Student: The target is an ACT domain-containing protein from Alphaproteobacteria.

Target sequence: MTAFLGASPVSNYQIVSCFSVSAAVDPSVMPRVMAVFAQLGFVPDKWYSTIDGLDGDKLIIDIQMGGLNGSQAEHLAQSIRQIVQVDTVLTSEKRPLATLAHD

Starting minibinder: SITEERRKRIEDIWYKLWKYFLEGDREGVERMIKEGRRIIEELKKDEKMRAPLKILAMLIDIVENN

Backbone model:
């Protein structure tokens, strides 16, 4: 009959996992966070860091990476939380494009 | 192990590069960029180092663009 099932309808649709890491201001934090990703063979798509807090005493690292499933994202978050300087890790998901529709 | 030794060498470059950048130590940054590019060439065919080296390249790009 038809080839309706012959093509991937969402070839560039990816959930983007977002991690917002709040930590003590310390030059070792960023390398330790990145090591969590690298040890699993993961490379973030991008990341940003800034100093925040009332007295400039908090380091915020925002990391985005597409292509992770929920189990992988949760594993990364829990691994980052084990870093002694890390206070919190907030996770969320976003879709950069709505390409679910096809016909 | 050789894999762990190589990863630690790359991570040490990550740390020093970032530290010197935050301190405004331009000579330290320049030294570590050179070391970073050297280790990228040295280890580029080691598939187990792909992720550490890509992260290093991202760091070099960040610090070079201020």

Tutor: All structures and binding effects here are computed estimates that only experiments could confirm.

Student: The binder's Tyr15, in helix 1, rests on the target's Pro27, Ser28 and Pro31. What does Y15M do to the interaction?

Tutor: It is predicted to loosen it greatly. Methionine reaches the same residues, but a flexible chain probably covers the prolines less well than a flat ring.

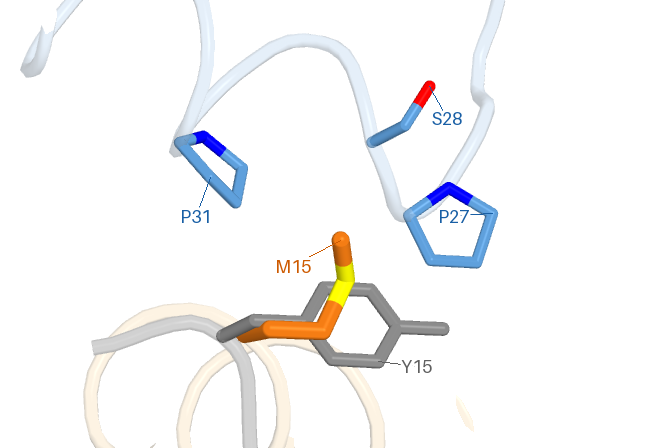
Y15M near the target's Pro27, Ser28 and Pro31, with the old side chain gray, the new one orange and target residues blue. These views use one predicted model apiece and draw its polar contacts as dashes; only those that persist from model to model count as bonds in the text.

Student: Glu11, also in helix 1, just grazes the target's Ala35. Does the E11D variant bind more tightly than the starting design?

Tutor: No, far less tightly in the prediction, and it finds no reliable placement. So faint a contact hardly explains that, though aspartate's poor fit in helices may contribute.

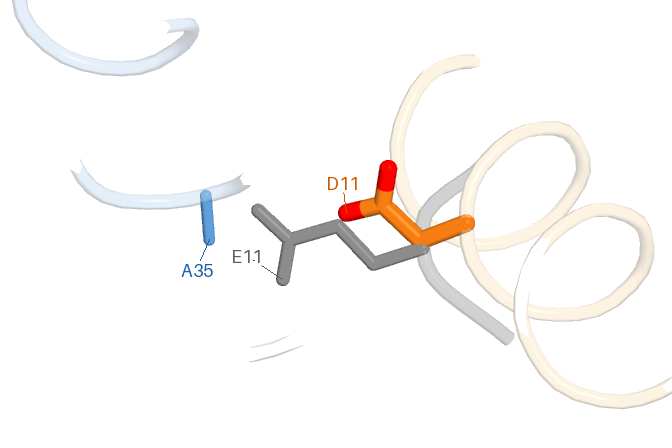
E11D near the target's Ala35.

Student: Arg50, in helix 3, hydrogen-bonds to the backbone of the target's Gly41. Does R50Q cost us anything?

Tutor: Yes, predicted binding falls. Glutamine makes no lasting contact, perhaps because it is too short, and the binder's Ala51 leaves the target's Ala38.

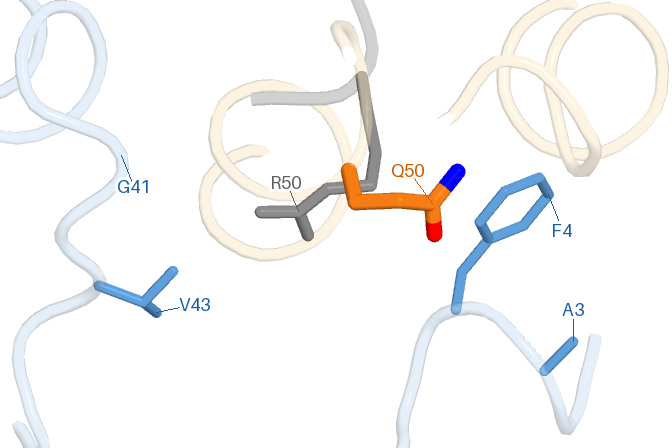
R50Q near the target's Gly41 and Val43.

Student: Trp18, in helix 1, lies against the target's Pro27, Met30 and Trp47. Should I prioritize W18A?

Tutor: No, expected binding drops. Alanine keeps only Pro27. The binder's Leu22 picks up contacts nearby, but these apparently cannot replace the ring's broad nonpolar surface.

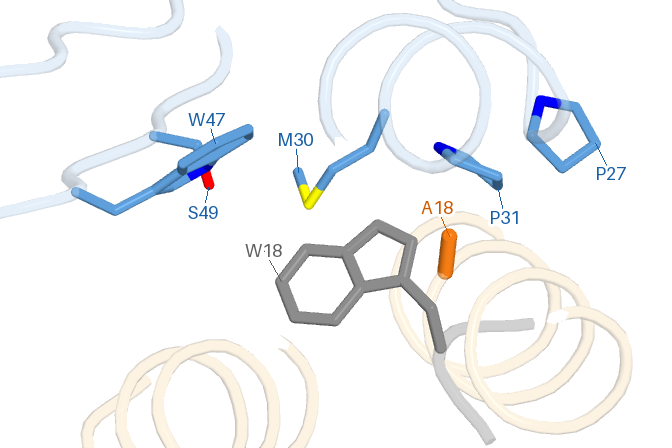
W18A near the target's Pro27, Met30 and Trp47.

Student: Ala51, in helix 3, meets the target's Ala38 and Gly41. Tell me what A51P does.

Tutor: It loosens the modelled interaction. Proline touches only Gly41, and the hydrogen bond from the binder's Arg50 disappears. Its rigid ring may distort the helix there.

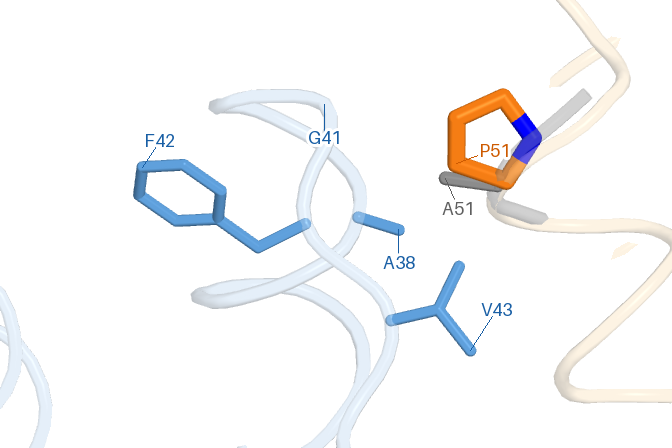
A51P near the target's Ala38 and Gly41.

Student: At that same spot against Ala38 and Gly41, does A51F give tighter binding?

Tutor: No, it is predicted to be much weaker, with no dependable binding arrangement. The helix probably sits too close to the target to admit a phenyl ring.

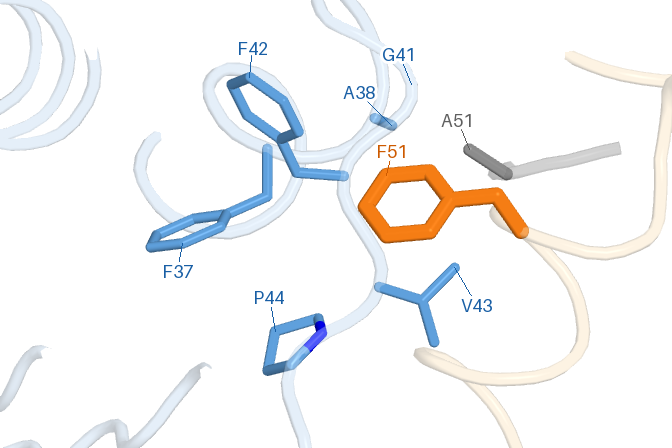
A51F near the target's Phe37, Ala38, Gly41 and Val43.

Student: Trp14, in helix 1, spans the target's Pro31, Met34, Ala35 and Ala38. Is there a cost to W14I?

Tutor: Yes, a large computed loss. Isoleucine retains only Pro31, which suggests it gives up the ring's coverage without finding a snug fit of its own.

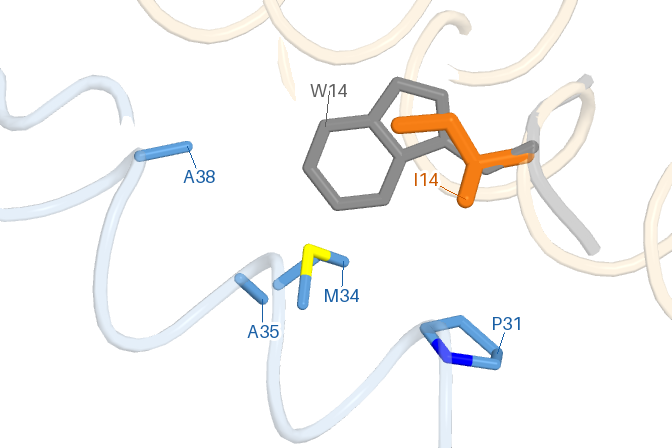
W14I near the target's Pro31, Met34, Ala35 and Ala38.

Student: Ile55, in helix 3, nestles among the target's Met34, Ala38 and Pro44. Is I55A worth prioritizing?

Tutor: No, predicted binding falls sharply, and the binder's position becomes uncertain. Alanine would likely leave a hollow in the hydrophobic middle of the interface.

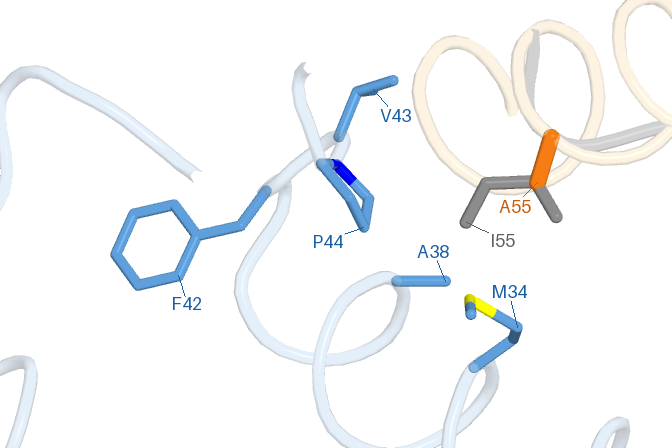
I55A, laid onto the earlier design's pose, near the target's Met34, Ala38 and Pro44.

Student: Back to Trp14 and its hold on the target's Pro31, Met34, Ala35 and Ala38. What does W14V do?

Tutor: It tightens the predicted interaction, making this variant the current lead. Valine touches the target's Met30, Pro31 and Met34. The binder's Trp18 now reaches the target's Leu59, and the binder's Ile55 reaches Trp47, although Arg50 loses its hydrogen bond. Valine may be just small enough to let the helices settle differently, but the contacts don't establish why the similar isoleucine fares so poorly.

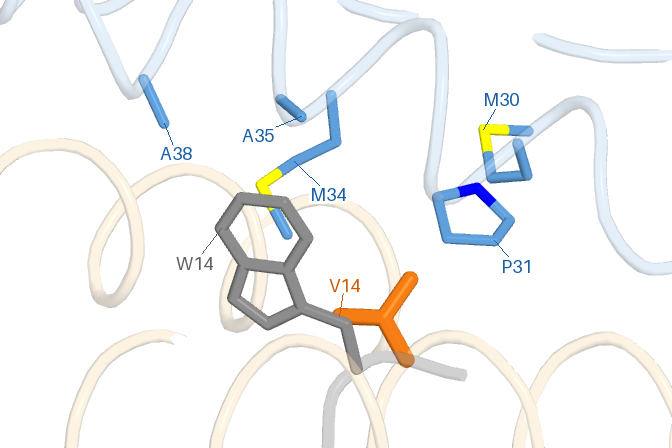
W14V near the target's Met30, Pro31, Met34, Ala35 and Ala38.

Student: Lys19, in helix 1, touches the target's Pro27. Does the K19L variant bind more tightly than the current lead?

Tutor: No, about as tightly in the model, so lysine stays. Leucine also touches Pro27, suggesting that either hydrocarbon chain serves and the charge matters little.

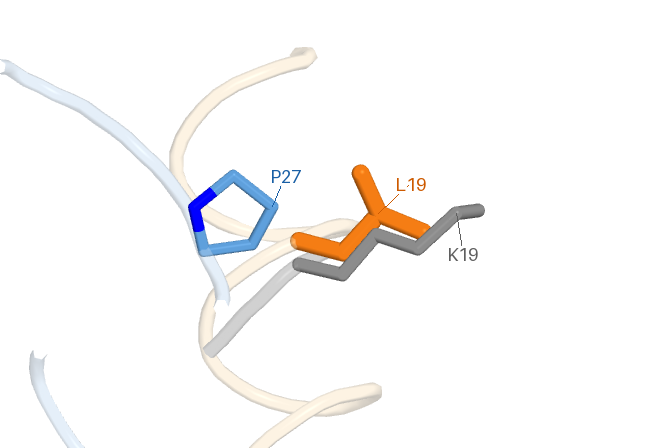
K19L near the target's Pro27.

Student: Trp18 now lies against the target's Met30, Ser49 and Leu59. Does W18I cost any binding?

Tutor: Yes, the predicted loss is large. Isoleucine meets Pro27 and Met30 but misses the strand residues Ser49 and Leu59. As with alanine, being nonpolar seems insufficient without tryptophan's reach.

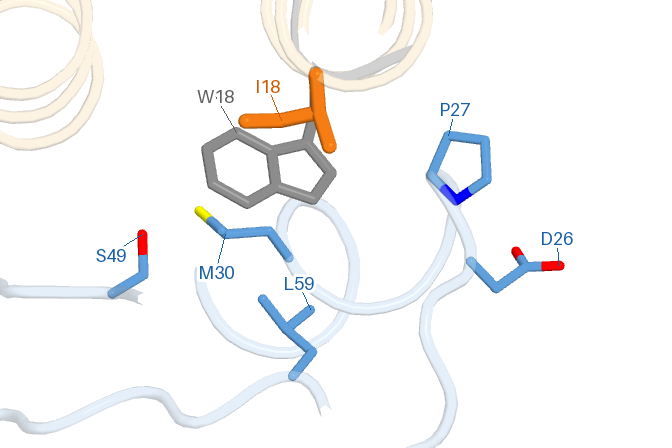
W18I near the target's Pro27, Met30, Ser49 and Leu59.

Student: Lys54, in helix 3, leans on the target's Val43. Should I prioritize K54V?

Tutor: Yes, expected binding rises, and W14V/K54V becomes the current lead. Valine keeps the Val43 contact, while the binder's Ile10 gains one with Met34. A compact, uncharged group plausibly suits this nonpolar loop residue better than a long, charged one.

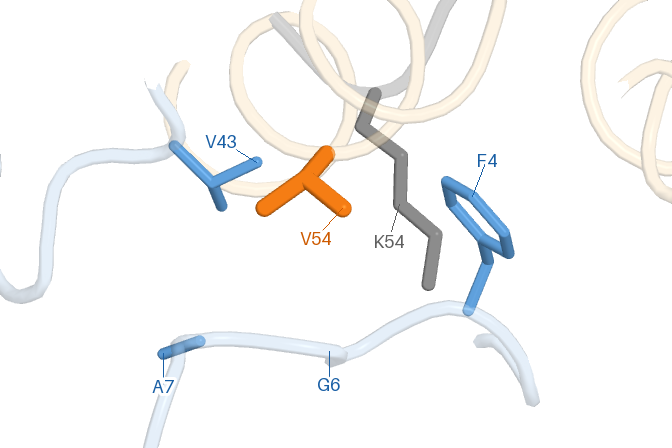
K54V near the target's Phe4 and Val43.

Student: The binder's Leu59, in helix 3, contacts the target's Met30 and Trp47. Say what L59M does.

Tutor: It greatly loosens the computed interaction. Methionine keeps Met30 but loses Trp47, and the binder shifts. New contacts form, but its Ile10 and Glu11 leave Met34 and its Val14 leaves Met30. Leucine's branched shape may be what seats the binder here.

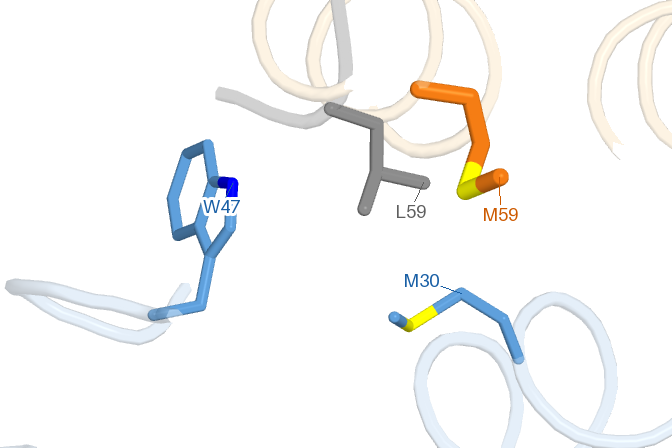
L59M near the target's Met30 and Trp47.

Student: Pro52, in helix 3, touches only the target's Ala38. Does the P52Y variant bind more tightly than the current lead?

Tutor: Yes, more tightly by prediction, so the current lead is now W14V/P52Y/K54V. Tyrosine extends across the target's Met34, Ala38 and Gln39, and the binder's Ile55 regains Ala38. The ring probably covers helix surface that proline left exposed.

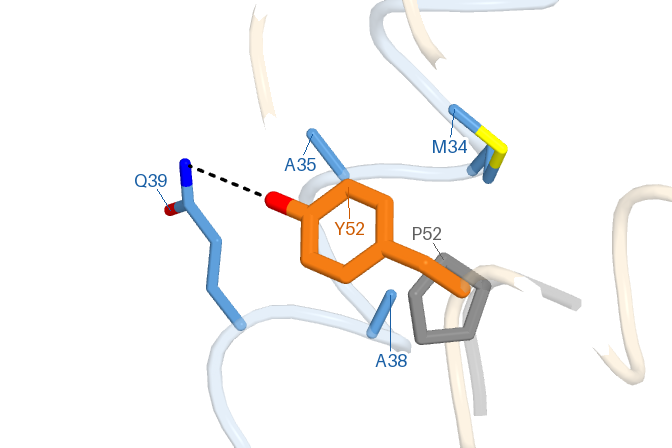
P52Y near the target's Met34, Ala38 and Gln39.

Student: Glu11 now touches the target's Met34. Do we lose anything with E11L?

Tutor: No, predicted binding holds, and the current lead stands. Leucine contacts Pro31, Met34 and Ala35, but the binder's Ile10 loses Met34, so the changes may cancel.

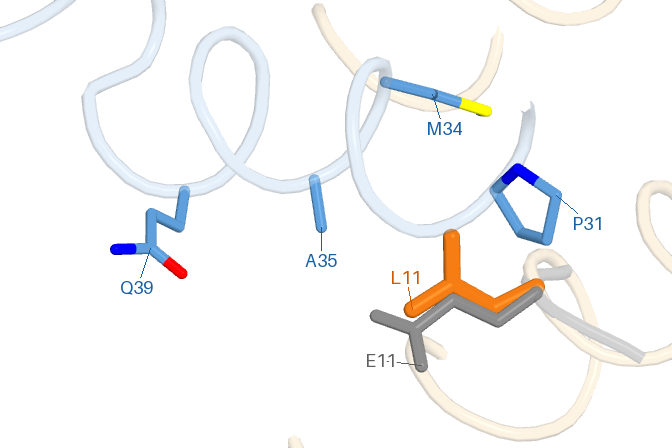
E11L near the target's Pro31, Met34 and Ala35.

Student: Should E11Q, at that same Met34 contact, be a priority?

Tutor: There is no particular reason, since expected binding is essentially unchanged. Glutamine still touches Met34, so the negative charge appears dispensable.

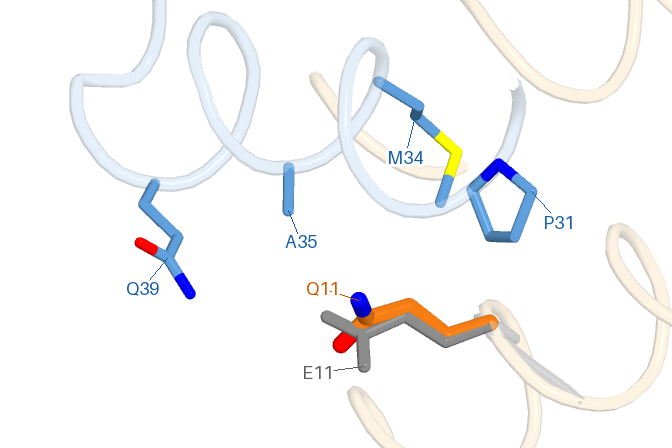
E11Q near the target's Pro31, Met34 and Ala35.

Student: Leu22, in helix 1, sits on the target's Val25 and Pro27. What does L22Q do to the interaction?

Tutor: Nothing notable in the prediction, so leucine stays. Glutamine keeps Val25 and drops Pro27. This edge of the interface is probably open enough for a polar group.

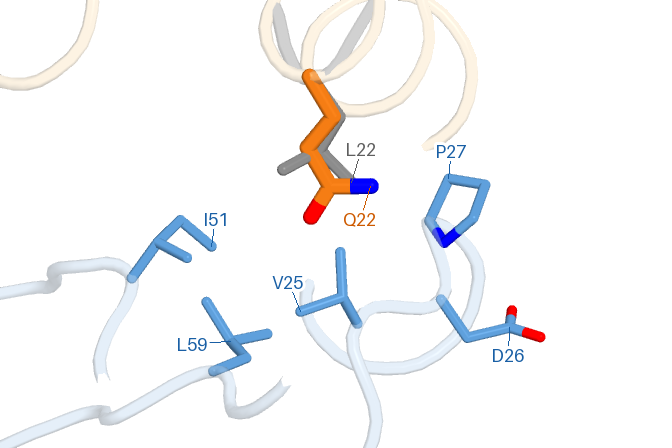
L22Q near the target's Val25 and Pro27.

Student: Tyr52 covers the target's Met34, Ala38 and Gln39. Does Y52F bind more tightly than the current lead?

Tutor: No, the modelled binding is about equal, and tyrosine stays. Phenylalanine keeps those contacts and adds Ala35, suggesting that the ring matters more than the hydroxyl.

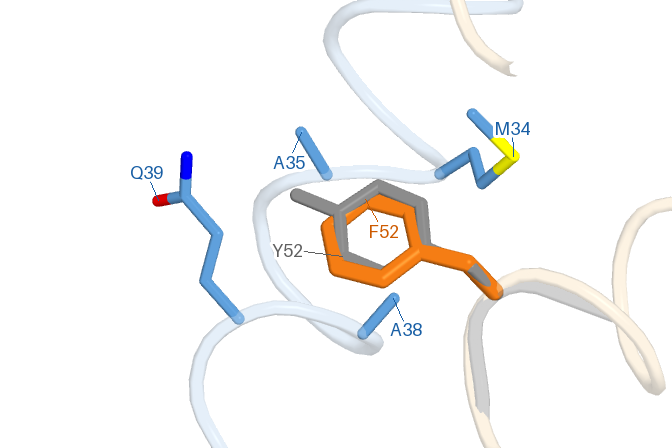
Y52F near the target's Met34, Ala35, Ala38 and Gln39.

Student: Does replacing Glu11, beside the target's Met34, carry a cost with E11Y?

Tutor: No, computed binding holds, without a gain. Tyrosine meets Pro31 and Arg32 instead, so the position seems roomy. Only aspartate, tried in the starting design, does harm here.

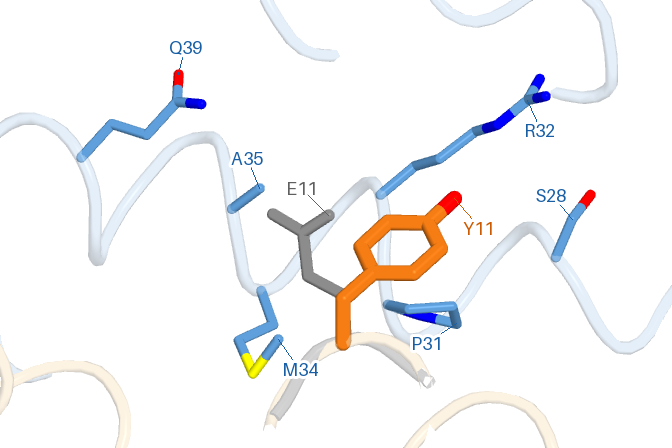
E11Y near the target's Pro31, Arg32 and Met34.

Student: Which design comes out best overall?

Tutor: W14V/P52Y/K54V, which is predicted to bind far better than the start, with a confidently modelled interface.

Its sequence is: SITEERRKRIEDIVYKLWKYFLEGDREGVERMIKEGRRIIEELKKDEKMRAYLVILAMLIDIVENN

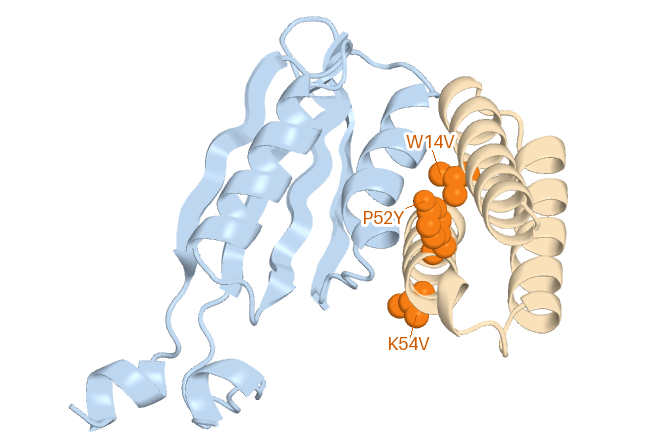
The final complex, with the target pale blue, the binder pale orange and side chains that differ from the start as orange spheres.

Student: What does this target want from a binder?

Tutor: The predictions favor closely fitted nonpolar side chains from helices 1 and 3, covering the target's helix around Met30, Pro31, Met34 and Ala38 and the loops and strands beside it. In the binder's helix 1, they favor valine at 14, tyrosine at 15 over the target's prolines, and tryptophan at 18 reaching toward the strands. In helix 3, they favor a small alanine at 51, an aromatic ring at 52, valine at 54 against the target's Val43, isoleucine at 55 in the center, and leucine at 59 against the target's Met30 and Trp47.

Binder positions 11, 19 and 22 look more forgiving, though aspartate at 11 is disfavored. Arginine beats glutamine at 50 in the starting design, yet the best design manages without its hydrogen bond. The predictions argue against shrinking 18 or 55, against proline or bulk at 51, and against methionine at 15 or 59. They also warn against treating similar side chains as interchangeable, since valine helps at 14 where isoleucine does considerable harm.